Interviewer: The target is the oxoglutarate dehydrogenase inhibitor from Actinomycetes: MSDNTGAPDVQVETTSVFRADLLKEMESGAGAATASGSDVTPPAGAGMLVVKRGPNAGARFLLDRPTTTAGRHPESDIFLDDVTVSRRHAEFRRQDGSFEVVDVGSLNGTYVNREPRNSEVLSSGDEVQIGKFRLVFIEGPRA

The starting nanobody, numbered sequentially rather than by an antibody scheme, is: DVQLQASGGGSVQAGGSLRLSCVASQNISDFFLTGWYRQVPGSQRERVALILNGLTSYAGSVEGRFTISRDNAKNSIYLQMNNLKPEDSAVYYCRAWDDDYYWGQGTQVTVSS

In silico complex, binder last:
Amino acid sequence: MSDNTGAPDVQVETTSVFRADLLKEMESGAGAATASGSDVTPPAGAGMLVVKRGPNAGARFLLDRPTTTAGRHPESDIFLDDVTVSRRHAEFRRQDGSFEVVDVGSLNGTYVNREPRNSEVLSSGDEVQIGKFRLVFIEGPRA
Amino acid sequence: DVQLQASGGGSVQAGGSLRLSCVASQNISDFFLTGWYRQVPGSQRERVALILNGLTSYAGSVEGRFTISRDNAKNSIYLQMNNLKPEDSAVYYCRAWDDDYYWGQGTQVTVSS
Repeated sequence: MSDNTGAPDVQVETTSVFRADLLKEMESGAGAATASGSDVTPPAGAGMLVVKRGPNAGARFLLDRPTTTAGRHPESDIFLDDVTVSRRHAEFRRQDGSFEVVDVGSLNGTYVNREPRNSEVLSSGDEVQIGKFRLVFIEGPRA
Repeated sequence: DVQLQASGGGSVQAGGSLRLSCVASQNISDFFLTGWYRQVPGSQRERVALILNGLTSYAGSVEGRFTISRDNAKNSIYLQMNNLKPEDSAVYYCRAWDDDYYWGQGTQVTVSS
């Protein structure tokens, strides 16, 4: 009977969450820091977005809730602080083991693999563009 | 211009294993995404396994059986394929991506029942 009452220290601080997971993989046998085999799989049942381009390139956002908001509003789960991003721009929705991005009335639109979409079911490797941010989706194993 | 050279395909009985290799002409750490795709005649290429900025992901049909890895010193990406099934038969392609997409030559995998 798991729930999120024990909100972890890995809350919406995406970089900290991903670094801890990386350190675990390095300690578990990827070898020295030189071993490229330190790559890690996202948590089961979750997805991640990785910023490819834009401010905070390299940042990772965990998608482990039914709805994860993205926008320039400070209360967004994924806070994208740039004028090209609407305050409430898009949502990432998890349902039945799949992930969907939904544009929620943005000014500049939401693009999936360079095509504007009102909504789109995401596959690993898909690029989502929100303003000047280019994010790439990757999902972990099924829960 | 980036070149990707895939190898390691072959014929194997169901339940067997193969290891695919893909050697890149430049540092594979320069790519945001590297991975393996496969294609049967008449179908689109499907994603098999990806490494994306230090994160890995697998298609559900191969999860637990296939393992992607890389060796940056050898500019190589690997796919260890265990417990192979006839439906894994396909041409396997490696891919690299940063702003442009690069595909390797395919390597055929054939799994007999």

All structures and outcomes here are computed predictions, not laboratory measurements.

What does Leu52Val, in the binder's CDR2, do?

Designer: It is predicted to improve binding, and this variant becomes the template. Leucine rests against the target's Val50, Val136 and Ile138. The shorter valine still suits that hydrophobic strand surface but no longer reaches Val50, while binder Thr56 gains contact with target Asp39. The smaller residue may let the loop settle better.

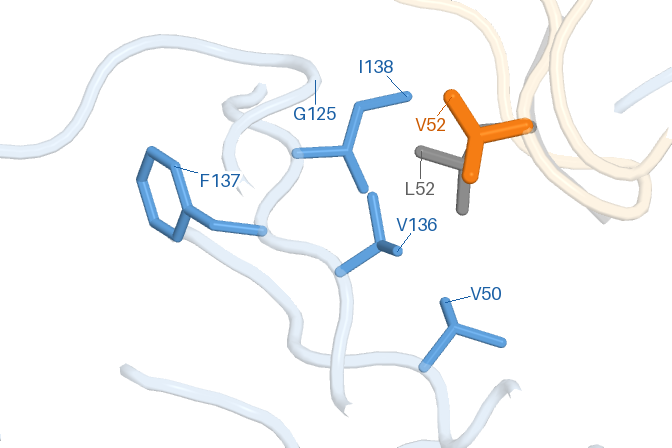
Leu52Val, old side chain gray and new orange, with target residues including Val50, Val136 and Ile138 in blue. Throughout, dashed lines are the polar contacts of just the one model drawn; the discussion ignores those that don't recur across predictions.

Interviewer: What about Val52Arg/Thr56Ile, both in CDR2?

Designer: The modelled interaction gets much weaker, and the binder cannot be placed reliably. Val52 touches target Val136 and Ile138, and Thr56 hydrogen-bonds to target Val40 and Thr41. A long, charged arginine probably fits the hydrophobic patch poorly, though the pair doesn't isolate it.

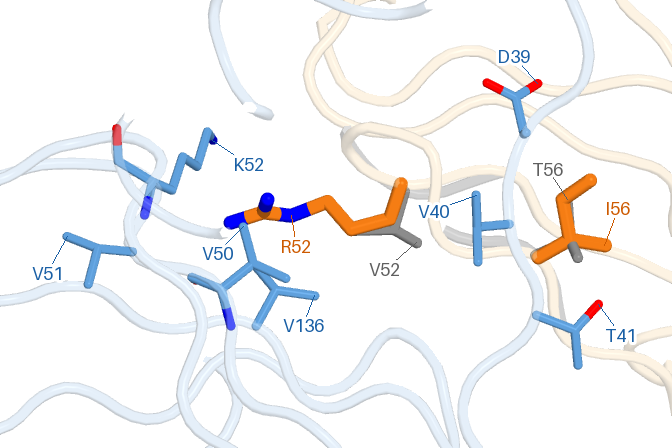
Val52Arg/Thr56Ile laid onto the template's pose, near target Asp39, Thr41, Val50 and Val136.

Interviewer: And Leu50Pro/Ser57Tyr, at either end of that loop?

Designer: They are predicted to impair binding severely, leaving no trustworthy arrangement. In the template, both positions contact target Ser124, and Ser57 also meets target Ile138 and Glu139. Proline might distort the backbone, or tyrosine might crowd the site.

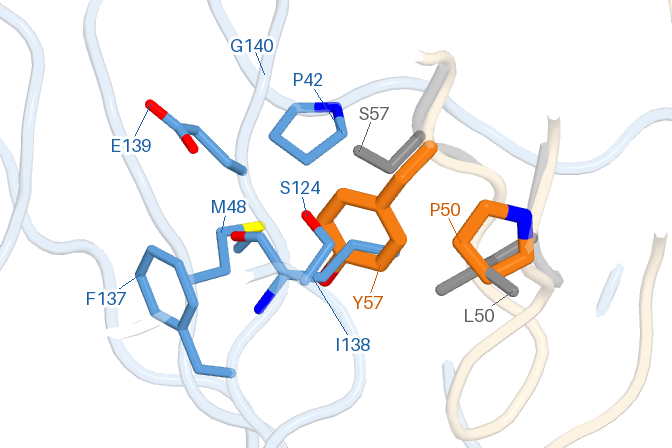
Leu50Pro/Ser57Tyr laid onto the template's pose, near target Ser124, Ile138 and Glu139.

Interviewer: How does Val52Leu/Trp97Glu fare?

Designer: The modelled interaction gets stronger, so both mutations enter the template. Leu52 regains target Val50. In CDR3, Trp97 lies against target Lys52, Glu127 and Val136; glutamate instead forms a salt bridge with that lysine. It also sits near the like-charged Glu127, and binder Asp98 and Asp99 lose their bridges to the lysine. Still, this variant differs from the start only by Trp97Glu, so the exchange appears favorable overall.

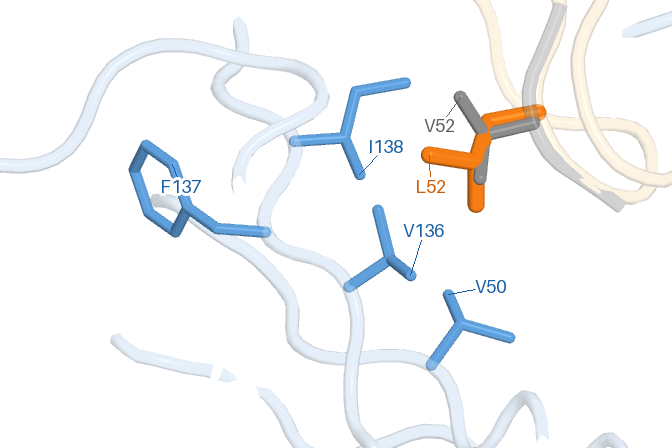
Val52Leu beside target Val50, Val136, Phe137 and Ile138.

Interviewer: What happens with Asp99Leu in CDR3?

Designer: It is predicted to impair binding, so the template keeps aspartate. A salt bridge with target Arg53 gives way to simple packing against that arginine, which suggests that charge pairing matters more here than hydrophobic contact.

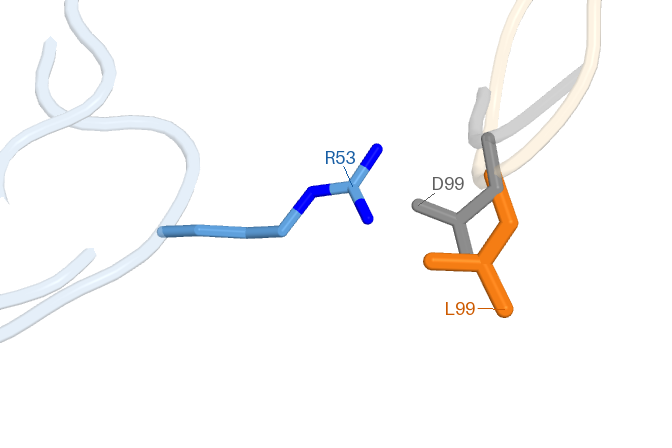
Asp99Leu beside target Arg53.

Interviewer: And Gly54Ala/Asp98Met, spanning CDR2 and CDR3?

Designer: Predicted binding gets far weaker, with no dependable placement. Gly54 makes a backbone hydrogen bond with target Val40, while Asp98 bonds through its backbone to target Lys52 and pairs with target Arg53. Alanine may strain a turn that needs glycine, and methionine removes a charge. Either could be responsible.

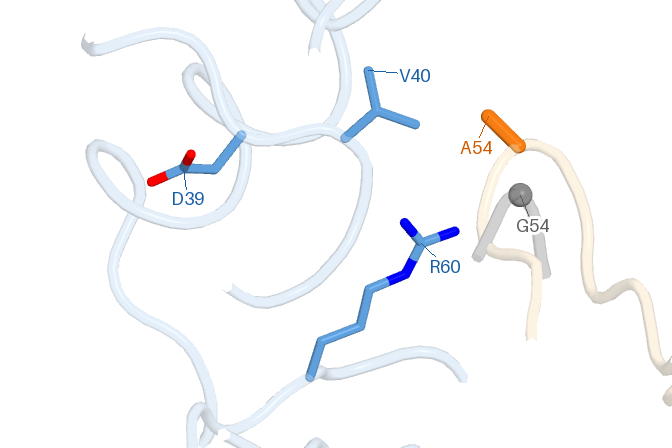
Gly54Ala beside target Asp39, Val40 and Arg60.

Interviewer: What does Leu55Gln do in CDR2?

Designer: It is predicted to impair binding greatly, and the binder's position becomes uncertain. Leu55 nestles against target Met48, Arg60 and Ile138. Glutamine is similar in size but polar, so this largely greasy site probably needs a hydrophobic partner.

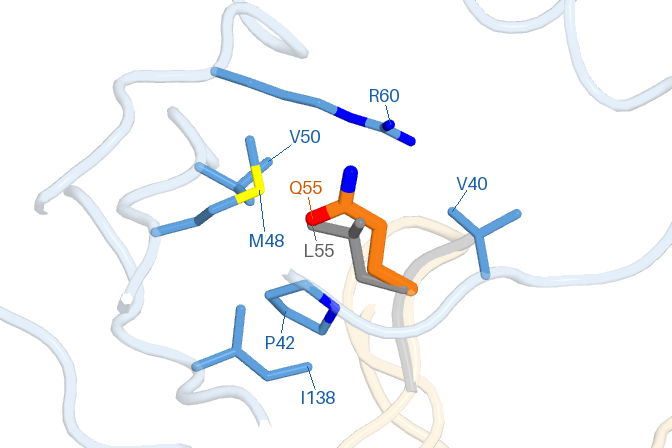
Leu55Gln laid onto the template's pose, near target Met48, Arg60 and Ile138.

Interviewer: How about Phe32Thr/Ser57Asp?

Designer: The modelled interaction gets much weaker, and no convincing complex emerges. Phe32, in CDR1, covers target Val50, Lys52 and Val136, which threonine is probably too small to do. Aspartate would put a negative charge where Ser57 bonds to the backbone of target Glu139, itself acidic. Their effects can't be separated.

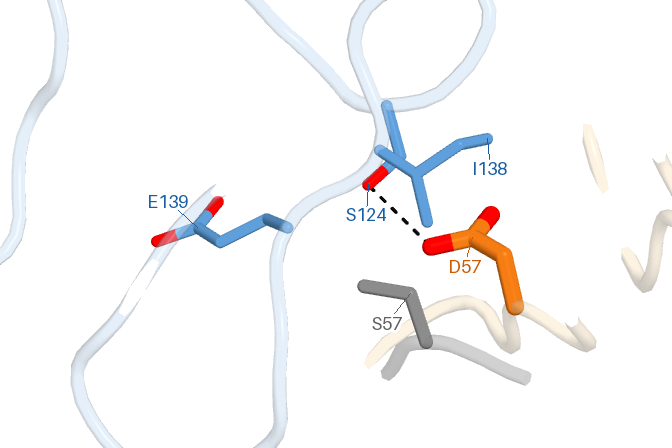
Ser57Asp beside target Ser124, Ile138 and Glu139.

Interviewer: And Thr56Ile/Ser57Phe, neighbors in CDR2?

Designer: Together they are predicted to improve binding, and both join the template. Ile56 gives up the hydrogen bond to target Thr41, but keeps the backbone bond to Val40 and lies along Asp39, Val40 and Thr41. Phe57 replaces hydrogen bonds to target Ser124 and Glu139 with packing against both, and still touches Ile138. Broader nonpolar contact seems to outweigh the lost bonds, though neither mutation can take the credit alone.

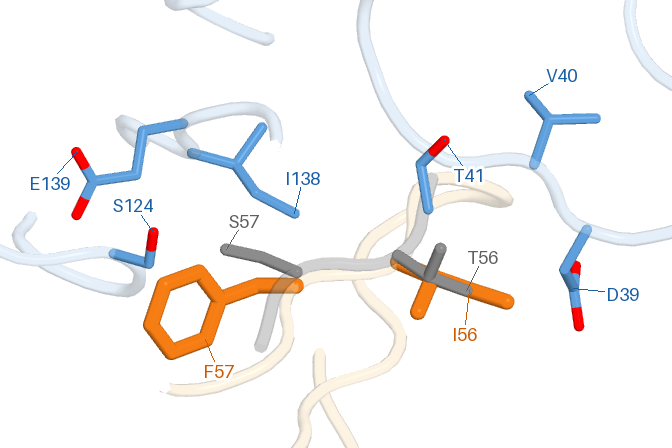
Thr56Ile/Ser57Phe beside target Asp39, Val40, Thr41, Ser124, Ile138 and Glu139.

Interviewer: What comes of Leu50Asn/Glu97Asp?

Designer: A far weaker modelled interaction, with unreliable geometry. Asparagine puts a polar group where Leu50 leans on target Ser124. Aspartate keeps the charge of Glu97 but may be too short to reach target Lys52.

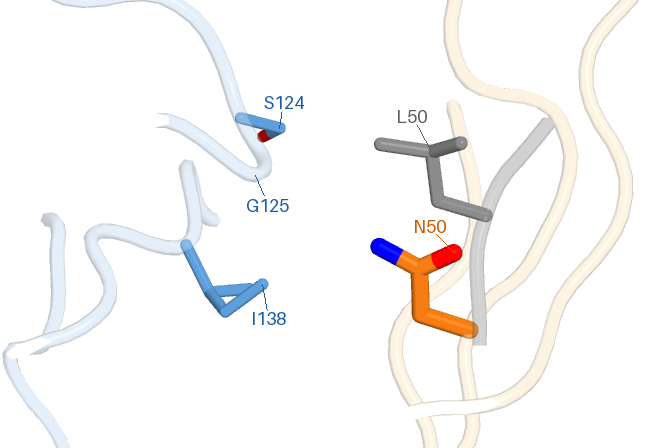
Leu50Asn beside target Ser124, Gly125 and Ile138.

Interviewer: What about Ile56Tyr/Phe57Thr?

Designer: The pair is predicted to impair binding sharply, and the docking is unresolved. Tyrosine may be too bulky where Ile56 meets the target loop from Asp39 to Thr41. Threonine would probably cover less of target Ser124, Ile138 and Glu139 than the phenylalanine ring does.

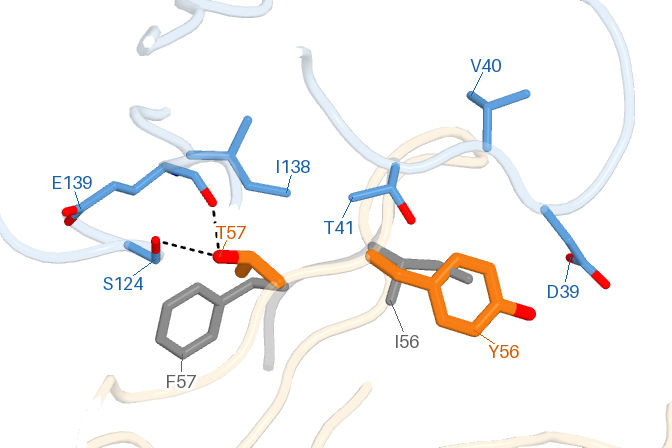
Ile56Tyr/Phe57Thr beside target Asp39, Val40, Thr41, Ser124, Ile138 and Glu139.

Interviewer: And Leu55Ser/Asp99Asn?

Designer: Expected binding gets much weaker, without a credible bound structure. Serine is small and polar where Leu55 meets target Met48, Arg60 and Ile138, and neutral asparagine cannot keep the salt bridges from Asp99 to target Arg53 and Arg134. Both echo the earlier single mutations at these positions, so both may contribute.

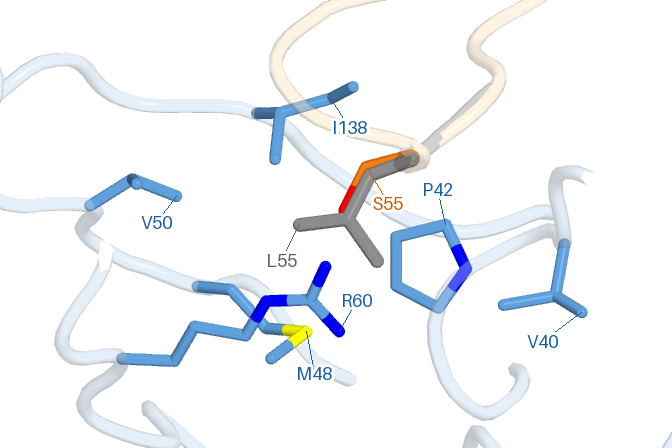
Leu55Ser laid onto the template's pose, near target Met48, Arg60 and Ile138.

Interviewer: How does Leu50Gln/Leu52Tyr do?

Designer: The modelled interaction weakens greatly, and where the binder sits is unclear. Glutamine brings polarity to the contact with target Ser124, while tyrosine may overfill the space that Leu52 occupies against target Val50, Val136 and Ile138.

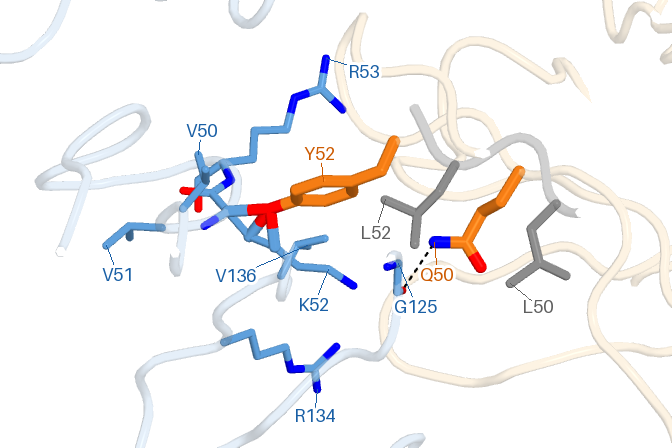
Leu50Gln/Leu52Tyr beside target Val50, Lys52, Gly125 and Val136.

Interviewer: What does Ile56Lys do?

Designer: It is predicted to impair binding severely, despite a new salt bridge with target Asp39. The backbone bond to target Val40 survives, and binder Leu55 now touches that valine. But position 56 loses its packing against Val40 and Thr41, and the binder's framework Arg70 loses its own bridge to Asp39. Lysine seems merely to displace an existing charge pair while sacrificing packing.

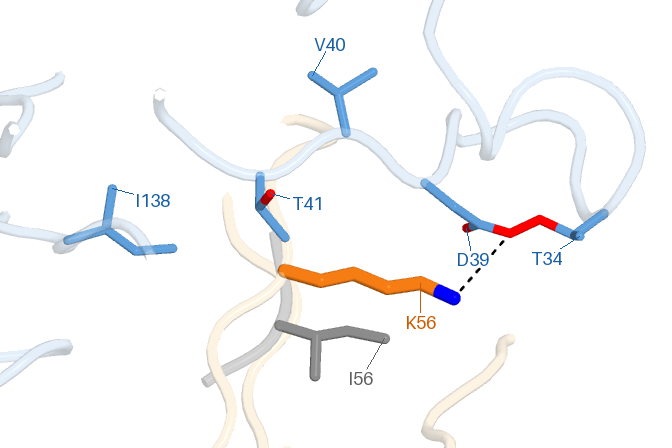
Ile56Lys beside target Asp39, Val40 and Thr41.

Interviewer: And Leu52Val on the current template?

Designer: The modelled interaction gets stronger, and valine is kept. As before, it lets go of target Val50 while retaining Val136 and Ile138. The contacts alone don't explain the gain, but it appears in both backgrounds.

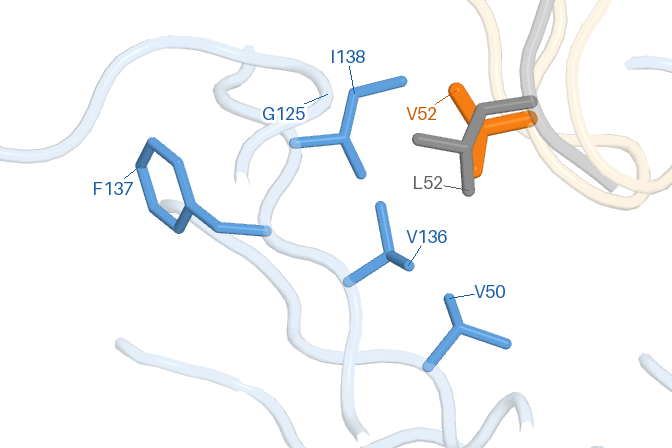
Leu52Val beside target Val50, Val136 and Ile138.

Interviewer: Which variant is best overall?

Designer: The one carrying Leu52Val/Thr56Ile/Ser57Phe/Trp97Glu, which has a confidently modelled interface and is predicted to bind far better than the start: DVQLQASGGGSVQAGGSLRLSCVASQNISDFFLTGWYRQVPGSQRERVALIVNGLIFYAGSVEGRFTISRDNAKNSIYLQMNNLKPEDSAVYYCRAEDDDYYWGQGTQVTVSS

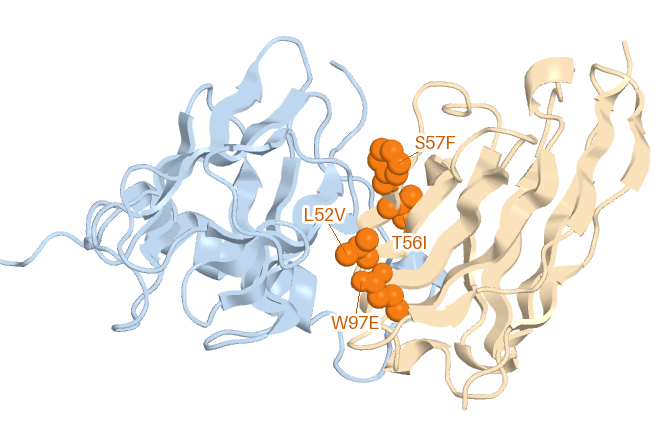
The whole final complex, target pale blue and binder pale orange, with side chains that differ from the start as orange spheres.

Interviewer: So what does this target want from a binder?

Designer: The predictions favor a largely hydrophobic CDR2 and an acidic CDR3. In CDR2, that means compact Val52 against target Val136 and Ile138, Leu55 against target Met48, Arg60 and Ile138, and the pair Ile56 and Phe57 covering the target around Val40 and Ile138. In CDR3, Glu97, Asp98 and Asp99 complement the target's basic Lys52, Arg53 and Arg134.

The favored variants also keep binder Phe32 and Leu50 for packing and Gly54 for its backbone bond, although these, like Asp98, change only alongside other mutations. The predictions disfavor a polar residue at binder position 55, loss of the charge at 99, and a lysine at 56 that may compete with Arg70. With less certainty, they also argue against bulky or charged residues at 52.